The target is a virulence factor domain-containing protein from Actinomycetota, possibly a single domain of it.

Target sequence: MSRRRTAELVVIWWRDIPAQVNAQLGRERHQIVLPERFQRAIDRAKRKAGITTAAADVAQWRRRSRPLTGDPAEAAAGEARRLEELYDRSRLARIAANGGHDPAGAESPHDTAPAASSPTPPSPEEIP

Starting nanobody, numbered sequentially along the chain: EVQLVESGGGLVQAGGSLRLSCVASGITIGNDRMAWYRQPPGNERDWVATIKGGKTDYADSVKGRFTVSRDNAKNTLYLQMNSLEPEDTATYYCWDLRDLIWGQGTLVTVSS

Modelled complex:
Amino acid sequence: MSRRRTAELVVIWWRDIPAQVNAQLGRERHQIVLPERFQRAIDRAKRKAGITTAAADVAQWRRRSRPLTGDPAEAAAGEARRLEELYDRSRLARIAANGGHDPAGAESPHDTAPAASSPTPPSPEEIP
Amino acid sequence: EVQLVESGGGLVQAGGSLRLSCVASGITIGNDRMAWYRQPPGNERDWVATIKGGKTDYADSVKGRFTVSRDNAKNTLYLQMNSLEPEDTATYYCWDLRDLIWGQGTLVTVSS
Repeated sequence: MSRRRTAELVVIWWRDIPAQVNAQLGRERHQIVLPERFQRAIDRAKRKAGITTAAADVAQWRRRSRPLTGDPAEAAAGEARRLEELYDRSRLARIAANGGHDPAGAESPHDTAPAASSPTPPSPEEIP
Repeated sequence: EVQLVESGGGLVQAGGSLRLSCVASGITIGNDRMAWYRQPPGNERDWVATIKGGKTDYADSVKGRFTVSRDNAKNTLYLQMNSLEPEDTATYYCWDLRDLIWGQGTLVTVSS
């Protein structure tokens, strides 16, 4: 086992909207950016939430990771497909209309992993 | 041990040019979504520019004057700043989406 490298499956979220999946092994990664409809949902959510400062926007990004087994590229592709299926157009529209918050709460497919803790809001100045 | 280190700031006359560098260590930046922000003295951080894969986007105040690019062989993000104005005076920060980290900043001072 390498001490500087752990194979991880990482999903990057803006509030409750996923944006990309990384499978990381030390300095190497396999990245899958989710389809453009996810970014459009994020952009709508920002407008709906009135997020107008760089600090406020950056504070909404969250990294959720878990150890992975098997092939990193296949793990990343599988997670991306799962997120595309889980976050269909209707669900994304509801989340975006609610400022990026999903009333259903944390999605269960990361299984028992708890949601990352919310950071304290930093300063109000911004531009995405 | 992921770090972003900005450099290349300094004093420059209005109308001049400067290129900032952000060297990443502990990761390979590849096609990461990365951005430049700046903090003018006594103000909050403002967004300057973003690069995501091959696409770039800029704040209106810098469009046409600033260019963001990256060199994966050097694991470095760049900000080329042309036609500098005193209003561009700020500490400039590099940000990386993958690890949600900031660099330490590099100061740019544009004199009249």

All structures and binding changes here are computed predictions, not laboratory measurements.

## Variant 1

The variant with Gly26 to Lys and Asp32 to Glu, both in CDR1, is a weaker predicted binder than the baseline, the starting nanobody. Gly26 has no consistent target contact, whereas Asp32 forms a salt bridge with target Arg29 and hydrogen-bonds to target Gln31. Glu keeps the charge but may be too long for that geometry. The variant cannot be placed reliably, so its contacts are unknown.

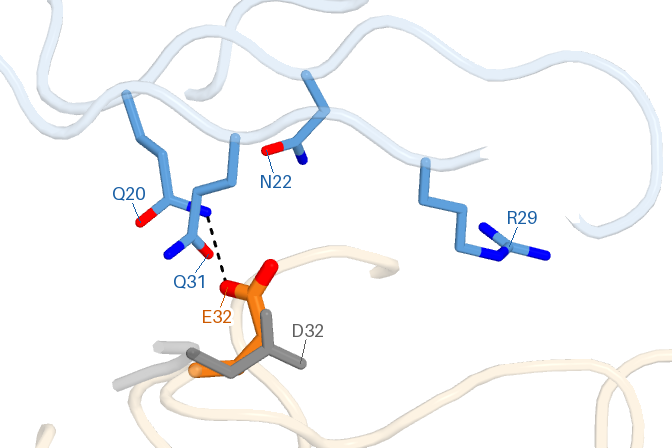
Asp32 to Glu near target Arg29 and Gln31, with the old side chain gray, the new one orange and target residues blue. Only one of the repeated predictions is pictured each time, with dashes for its possible hydrogen bonds; the text follows the consensus of the predictions, so the two can differ.

## Variant 2

With Asn31 to Ser, Asp32 to His and Arg33 to Tyr in CDR1, affinity will probably decrease. Asn31 only grazes target Gln31, but Asp32 pairs with target Arg29, and Arg33 hydrogen-bonds to Gln39 on a target helix. Rings in place of both charged side chains could disrupt this polar network, although no dependable binding mode emerges to confirm it.

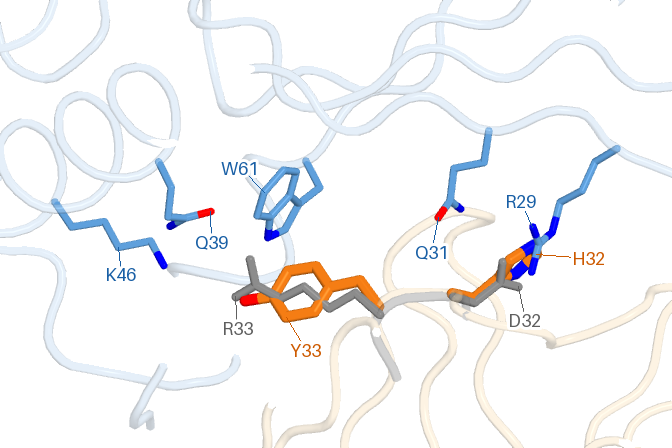
Arg33 to Tyr and Asp32 to His, overlaid on the baseline pose near target Arg29, Gln31 and Gln39.

## Variant 3

Once Ile29 to Thr, Asn31 to Gly and Leu100 to Phe are introduced, the modelled interaction weakens. In CDR1, Ile29 bonds to target Arg29 through its backbone, and Asn31 is peripheral. In CDR3, Leu100 rests against target Trp61, Arg62 and Arg63. Phe may fit that strand poorly, or Gly may loosen CDR1, but the variant's placement is too uncertain to tell.

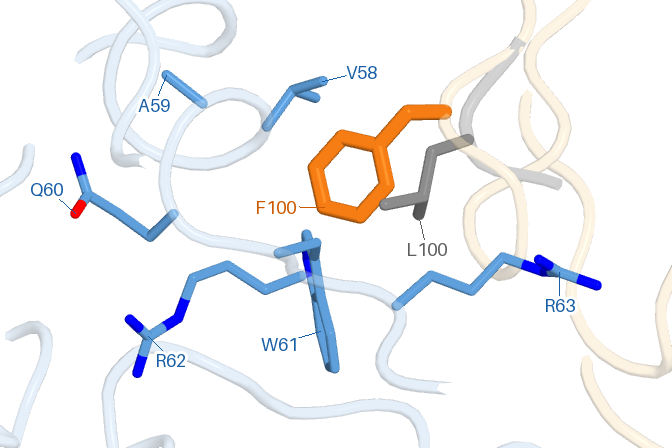
Leu100 to Phe, overlaid on the baseline pose beside target Trp61, Arg62 and Arg63.

## Variant 4

The variant with Ile27 to Gln and Gly30 to Tyr in CDR1, plus Lys52 to Met in CDR2, is predicted to bind more weakly than the baseline. Ile27 makes no lasting contact, Gly30 brushes target Arg29, and Lys52 brushes target Val33 and Gln39. These marginal contacts do not explain why a well-defined complex is lost; altered loop shape is one possibility.

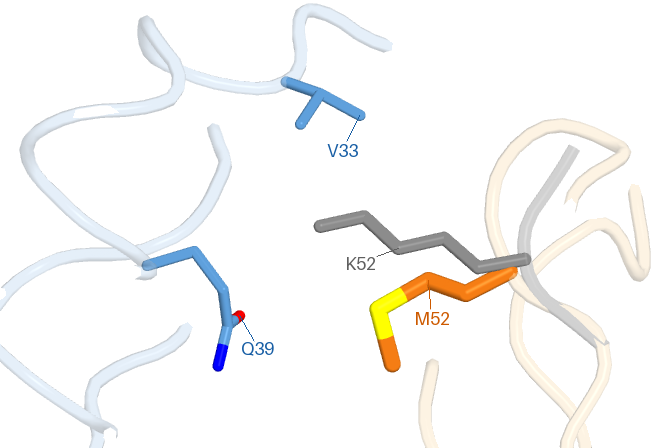
Lys52 to Met, overlaid on the baseline pose near target Val33 and Gln39.

## Variant 5

After Gly30 to Glu, Asn31 to Ser and Asp32 to Gln, affinity is expected to fall. Binder positions 30 and 31 have only faint contacts, while Asp32 engages target Arg29 and Gln31. Gln can hydrogen-bond but cannot form a salt bridge. The complex is unresolved, with no evidence that Glu30 supplies a substitute.

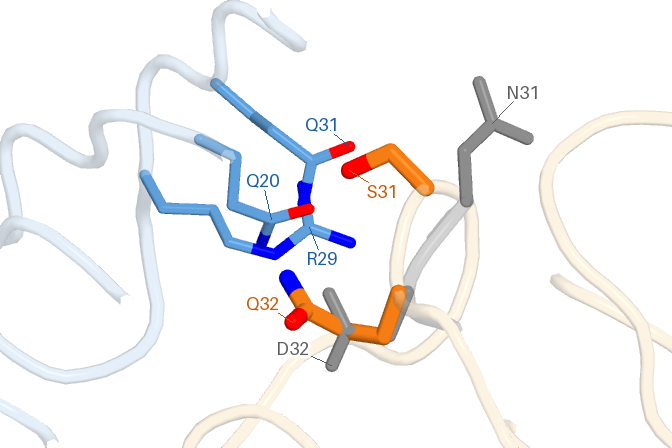
Asp32 to Gln and Asn31 to Ser, overlaid on the baseline pose near target Arg29 and Gln31.

## Variant 6

Introducing Gly30 to Trp, Asp32 to Ser and Arg98 to Glu weakens the predicted interaction. Arg98, in CDR3, lies against target Asn22 and Arg29, bringing like charges together. Glu could relieve that repulsion, but Ser32 gives up the existing salt bridge and Trp30 adds bulk to CDR1. With no reliable placement, these effects cannot be separated.

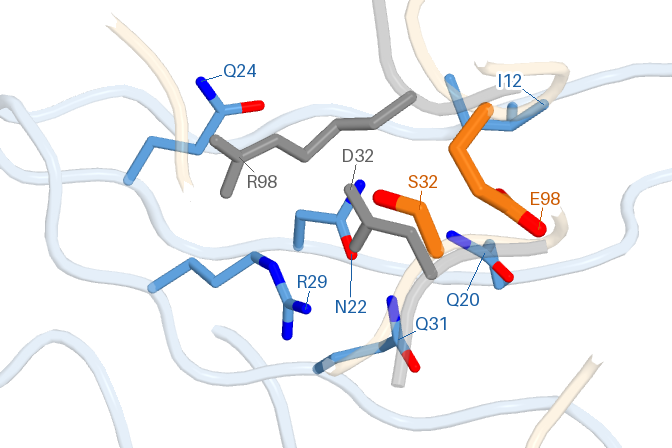
Arg98 to Glu and Asp32 to Ser, overlaid on the baseline pose near target Asn22, Arg29 and Gln31.

## Variant 7

The Asp32 to Asn and Asp99 to Thr variant is a weaker modelled binder than the baseline. Asp99, in CDR3, only skims target Arg63. Asn32 preserves the approximate shape of Asp without the charge that pairs with target Arg29. The binding mode is uncertain, but removing two acids plausibly suits this arginine-rich surface poorly.

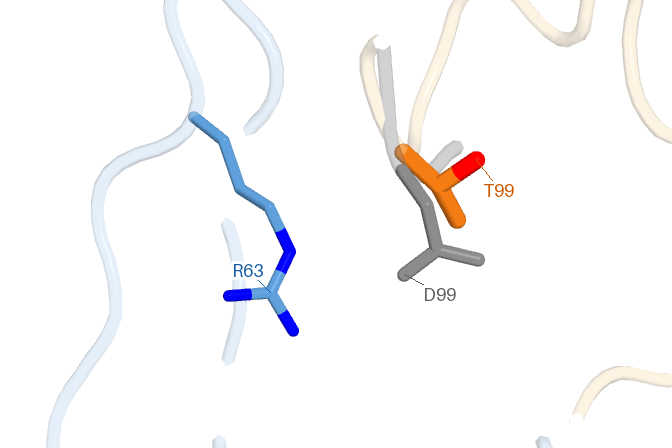
Asp99 to Thr, overlaid on the baseline pose near target Arg63.

## Variant 8

With Trp95 to Leu, Leu97 to Ile and Arg98 to Gln in CDR3, affinity will probably decline. Trp95 sits against target Val58 and Trp61, and Leu97 against target Ile12 and Trp61. The smaller Leu95 and β-branched Ile97 may cover this hydrophobic patch less well. Gln98 removes the positive charge beside target Arg29, yet the combination yields no trustworthy complex.

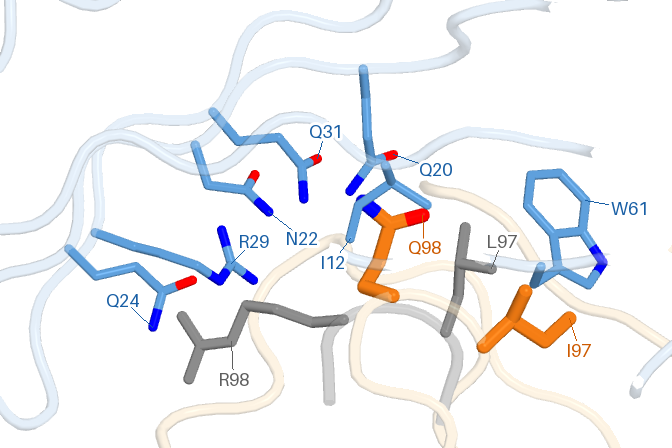
Arg98 to Gln and Leu97 to Ile, overlaid on the baseline pose near target Ile12, Arg29 and Trp61.

## Variant 9

Once Thr28 to Glu, Leu97 to Lys and Asp99 to Tyr are made, the computed interaction weakens. Thr28 in CDR1 and Asp99 lie at the fringes of target Arg29 and Arg63, respectively. Leu97 is more engaged, and a charged Lys would be a poor partner for target Ile12 and Trp61. This remains an inference, since the variant's position is unresolved.

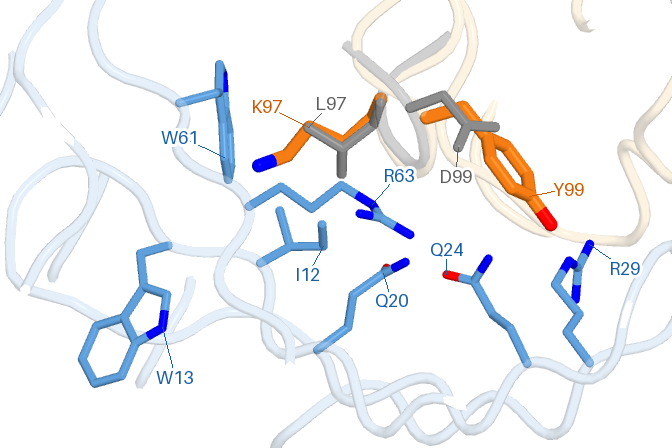
Leu97 to Lys and Asp99 to Tyr, overlaid on the baseline pose near target Ile12, Trp61 and Arg63.

## Variant 10

The variant with Leu97 to Phe, Arg98 to Lys and Leu100 to Ile is predicted to bind less well than the baseline. Both leucines contact target Trp61, and their replacements remain hydrophobic but differ in shape. Lys98 retains the charge that opposes target Arg29. No clear binding mode results, suggesting that similar chemistry alone may not preserve the CDR3 fit.

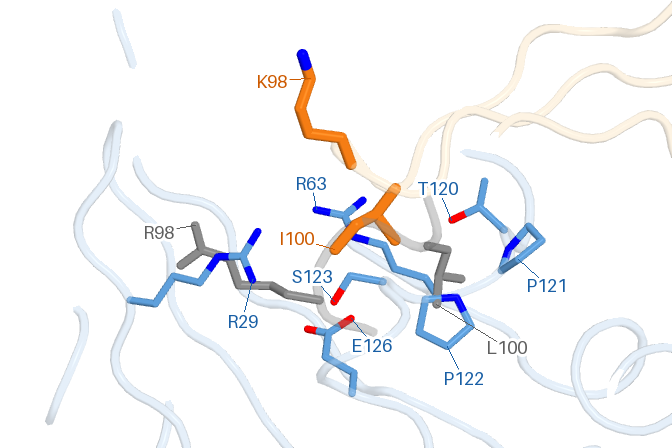
Leu100 to Ile and Arg98 to Lys, shown with target Arg29, Arg63 and Thr120 to Ser123.

## Variant 11

Following Ile29 to Leu, Asp32 to Tyr and Leu100 to Ile, affinity is expected to decrease. Leu29 could in principle keep the backbone bond to target Arg29, but Tyr32 cannot keep the salt bridge. Ile100 alters the branching beside target Trp61. Placement is again unreliable, as in the earlier variants lacking Asp32.

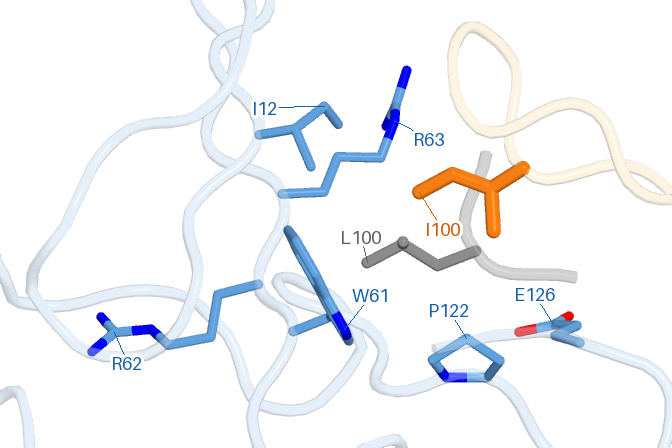
Leu100 to Ile, shown with target Ile12, Trp61, Arg62 and Arg63.

## Variant 12

Once Asn31 to Ser and Arg98 to Ser are introduced, the predicted interaction strengthens greatly. Ser31, like Asn, only grazes target Gln31. Ser98 replaces the contacts of Arg with target Asn22 and Arg29 by hydrogen bonds to target Gln20 and Gln31. The binder repositions, and its Asp96 gains a salt bridge with target Arg29.

Relief of charge repulsion plausibly contributes. However, neither change is isolated, and Ser31, Glu98 and Gln98 each appeared earlier in unfavorable combinations, so context matters. Both serines carry forward into the new baseline.

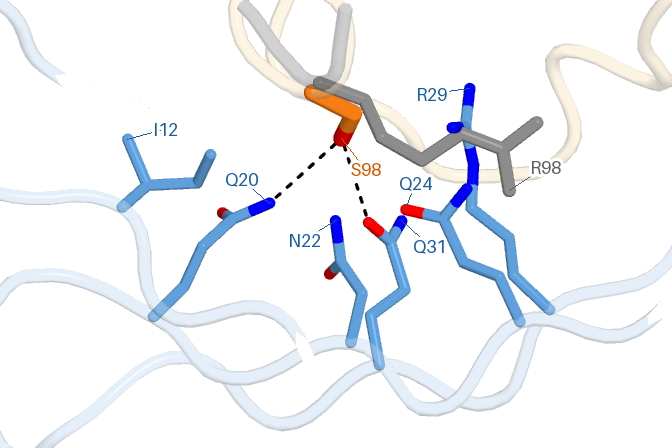
Arg98 to Ser among target Gln20, Asn22, Arg29 and Gln31.

## Variant 13

The variant with Arg33 to His, Trp95 to Phe and Asp99 to Glu is a far weaker predicted binder than the baseline. Arg33 hydrogen-bonds to target Gln39, Trp95 covers target Val58 and Trp61, and Asp99 in this baseline forms a salt bridge with target Arg29. Each replacement changes reach or size at an established contact. The variant has no credible placement, and the cause cannot be narrowed further.

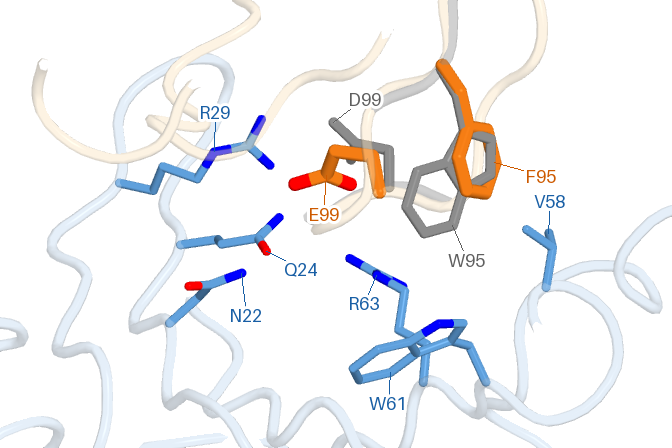
Trp95 to Phe and Asp99 to Glu, overlaid on the baseline pose near target Arg29, Val58 and Trp61.

## Variant 14

With Ser98 to Phe and Asp99 to Asn, affinity will probably decrease. Phe98 trades the hydrogen bonds of Ser for contact with target Val10, Ile12, Asn22, Gln24 and Arg29. Asn99 only brushes target Arg29, and the salt bridges from both Asp99 and Asp96 disappear.

As the binder moves, Thr28 gains a backbone bond to target Arg29 and framework Trp102 meets target Pro121. The added contacts apparently do not offset the lost polar ones, so the baseline stands.

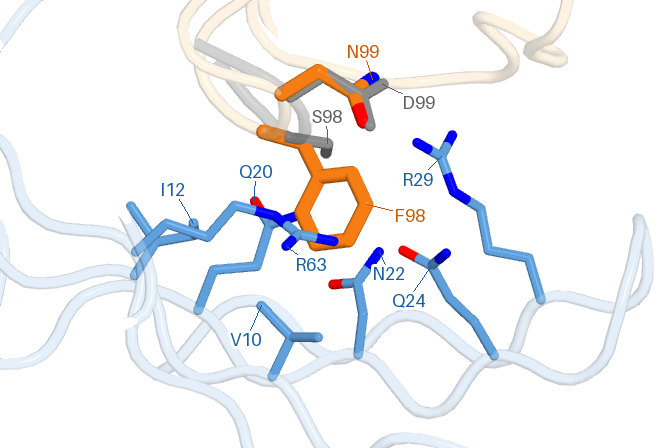
Ser98 to Phe and Asp99 to Asn near target Ile12, Asn22, Gln24 and Arg29.

## Variant 15

Introducing Thr28 to Asp, Gly54 to Ser and Ser98 to Trp strengthens the modelled interaction. Thr28 skims target Arg27 and Arg29, whereas Asp28 forms a backbone hydrogen bond to the latter. Position 54, in CDR2, has no consistent contact before or after. Trp98 gives up the bonds of Ser to target Gln20 and Gln31, but makes a backbone bond to target Asn22 and lies across target Asn22, Gln24, Arg29, His30 and Gln31.

Asp96 and Asp99 both release target Arg29, and Asp99 pairs with target Arg63 instead. Broad, uncharged coverage of the strands alongside a retained acid may explain the contrast with the Phe98 variant, though no change is isolated. All three carry forward as the baseline.

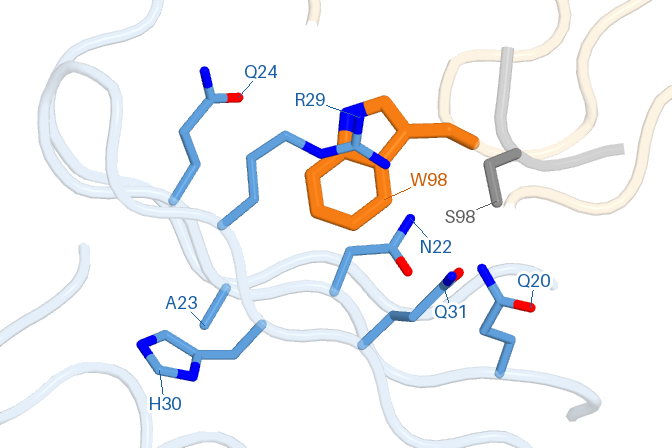
Ser98 to Trp beside target Asn22, Gln24, Arg29, His30 and Gln31.

## Variant 16

The Asp28 to Tyr and Ser31 to Gln variant is predicted to bind much more weakly than the baseline. Tyr28 keeps the backbone bond to target Arg29 but lacks the negative charge. Ser31 hydrogen-bonds to target Gln31 in this baseline, whereas the longer Gln makes no stable contact. The binder reorients, bringing Leu97 against target Gln20. The lost bond, the lost charge or both may be responsible, and neither change is kept.

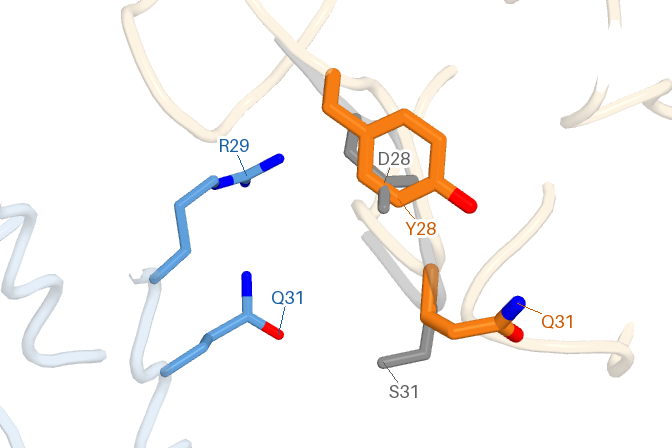
Asp28 to Tyr and Ser31 to Gln near target Arg29 and Gln31.

## Final design

Variant 15 is the best overall, carrying Thr28 to Asp, Asn31 to Ser, Gly54 to Ser and Arg98 to Trp. Its predicted binding is far stronger than that of the starting nanobody, and its interface is modelled with confidence.

Final sequence: EVQLVESGGGLVQAGGSLRLSCVASGIDIGSDRMAWYRQPPGNERDWVATIKGSKTDYADSVKGRFTVSRDNAKNTLYLQMNSLEPEDTATYYCWDLWDLIWGQGTLVTVSS

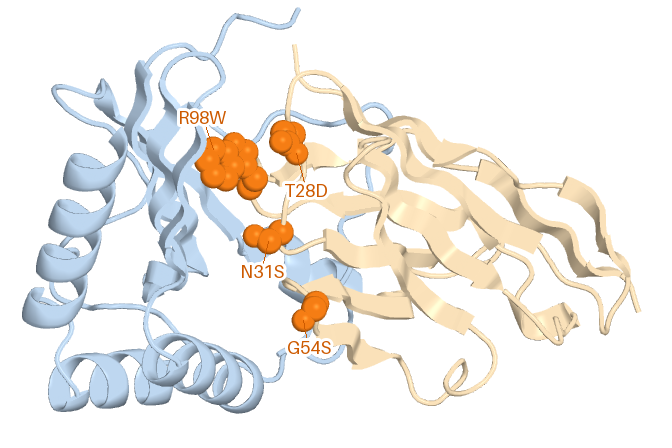
The final complex, with the target pale blue, the binder pale orange and side chains that differ from the start as orange spheres.

## What the predictions favor

Because changes were always combined, these preferences are inferences. In CDR1, the predictions favor Asp32 against target Arg29 and Gln31, a small hydrogen-bonding Ser31 beside target Gln31, and Arg33 reaching target Gln39. Asp28 bonds through its backbone and may add useful charge near target Arg29.

In CDR3, they favor Trp95, Leu97 and Leu100 over the hydrophobic patch of target Ile12, Val58 and Trp61. Framework Tyr37 and Trp102, which were not varied, also meet target Val58. Position 98 does best uncharged, as hydrogen-bonding Ser or, in the best combination, Trp spread over the target strands. Asp99 supplies an acid for a nearby target arginine, Arg63 in the final design.

The predictions argue against positive charge at binder position 98, replacing Asp32 or Asp99 even with Glu or Asn, and reshaping the hydrophobic CDR3 side chains, even conservatively.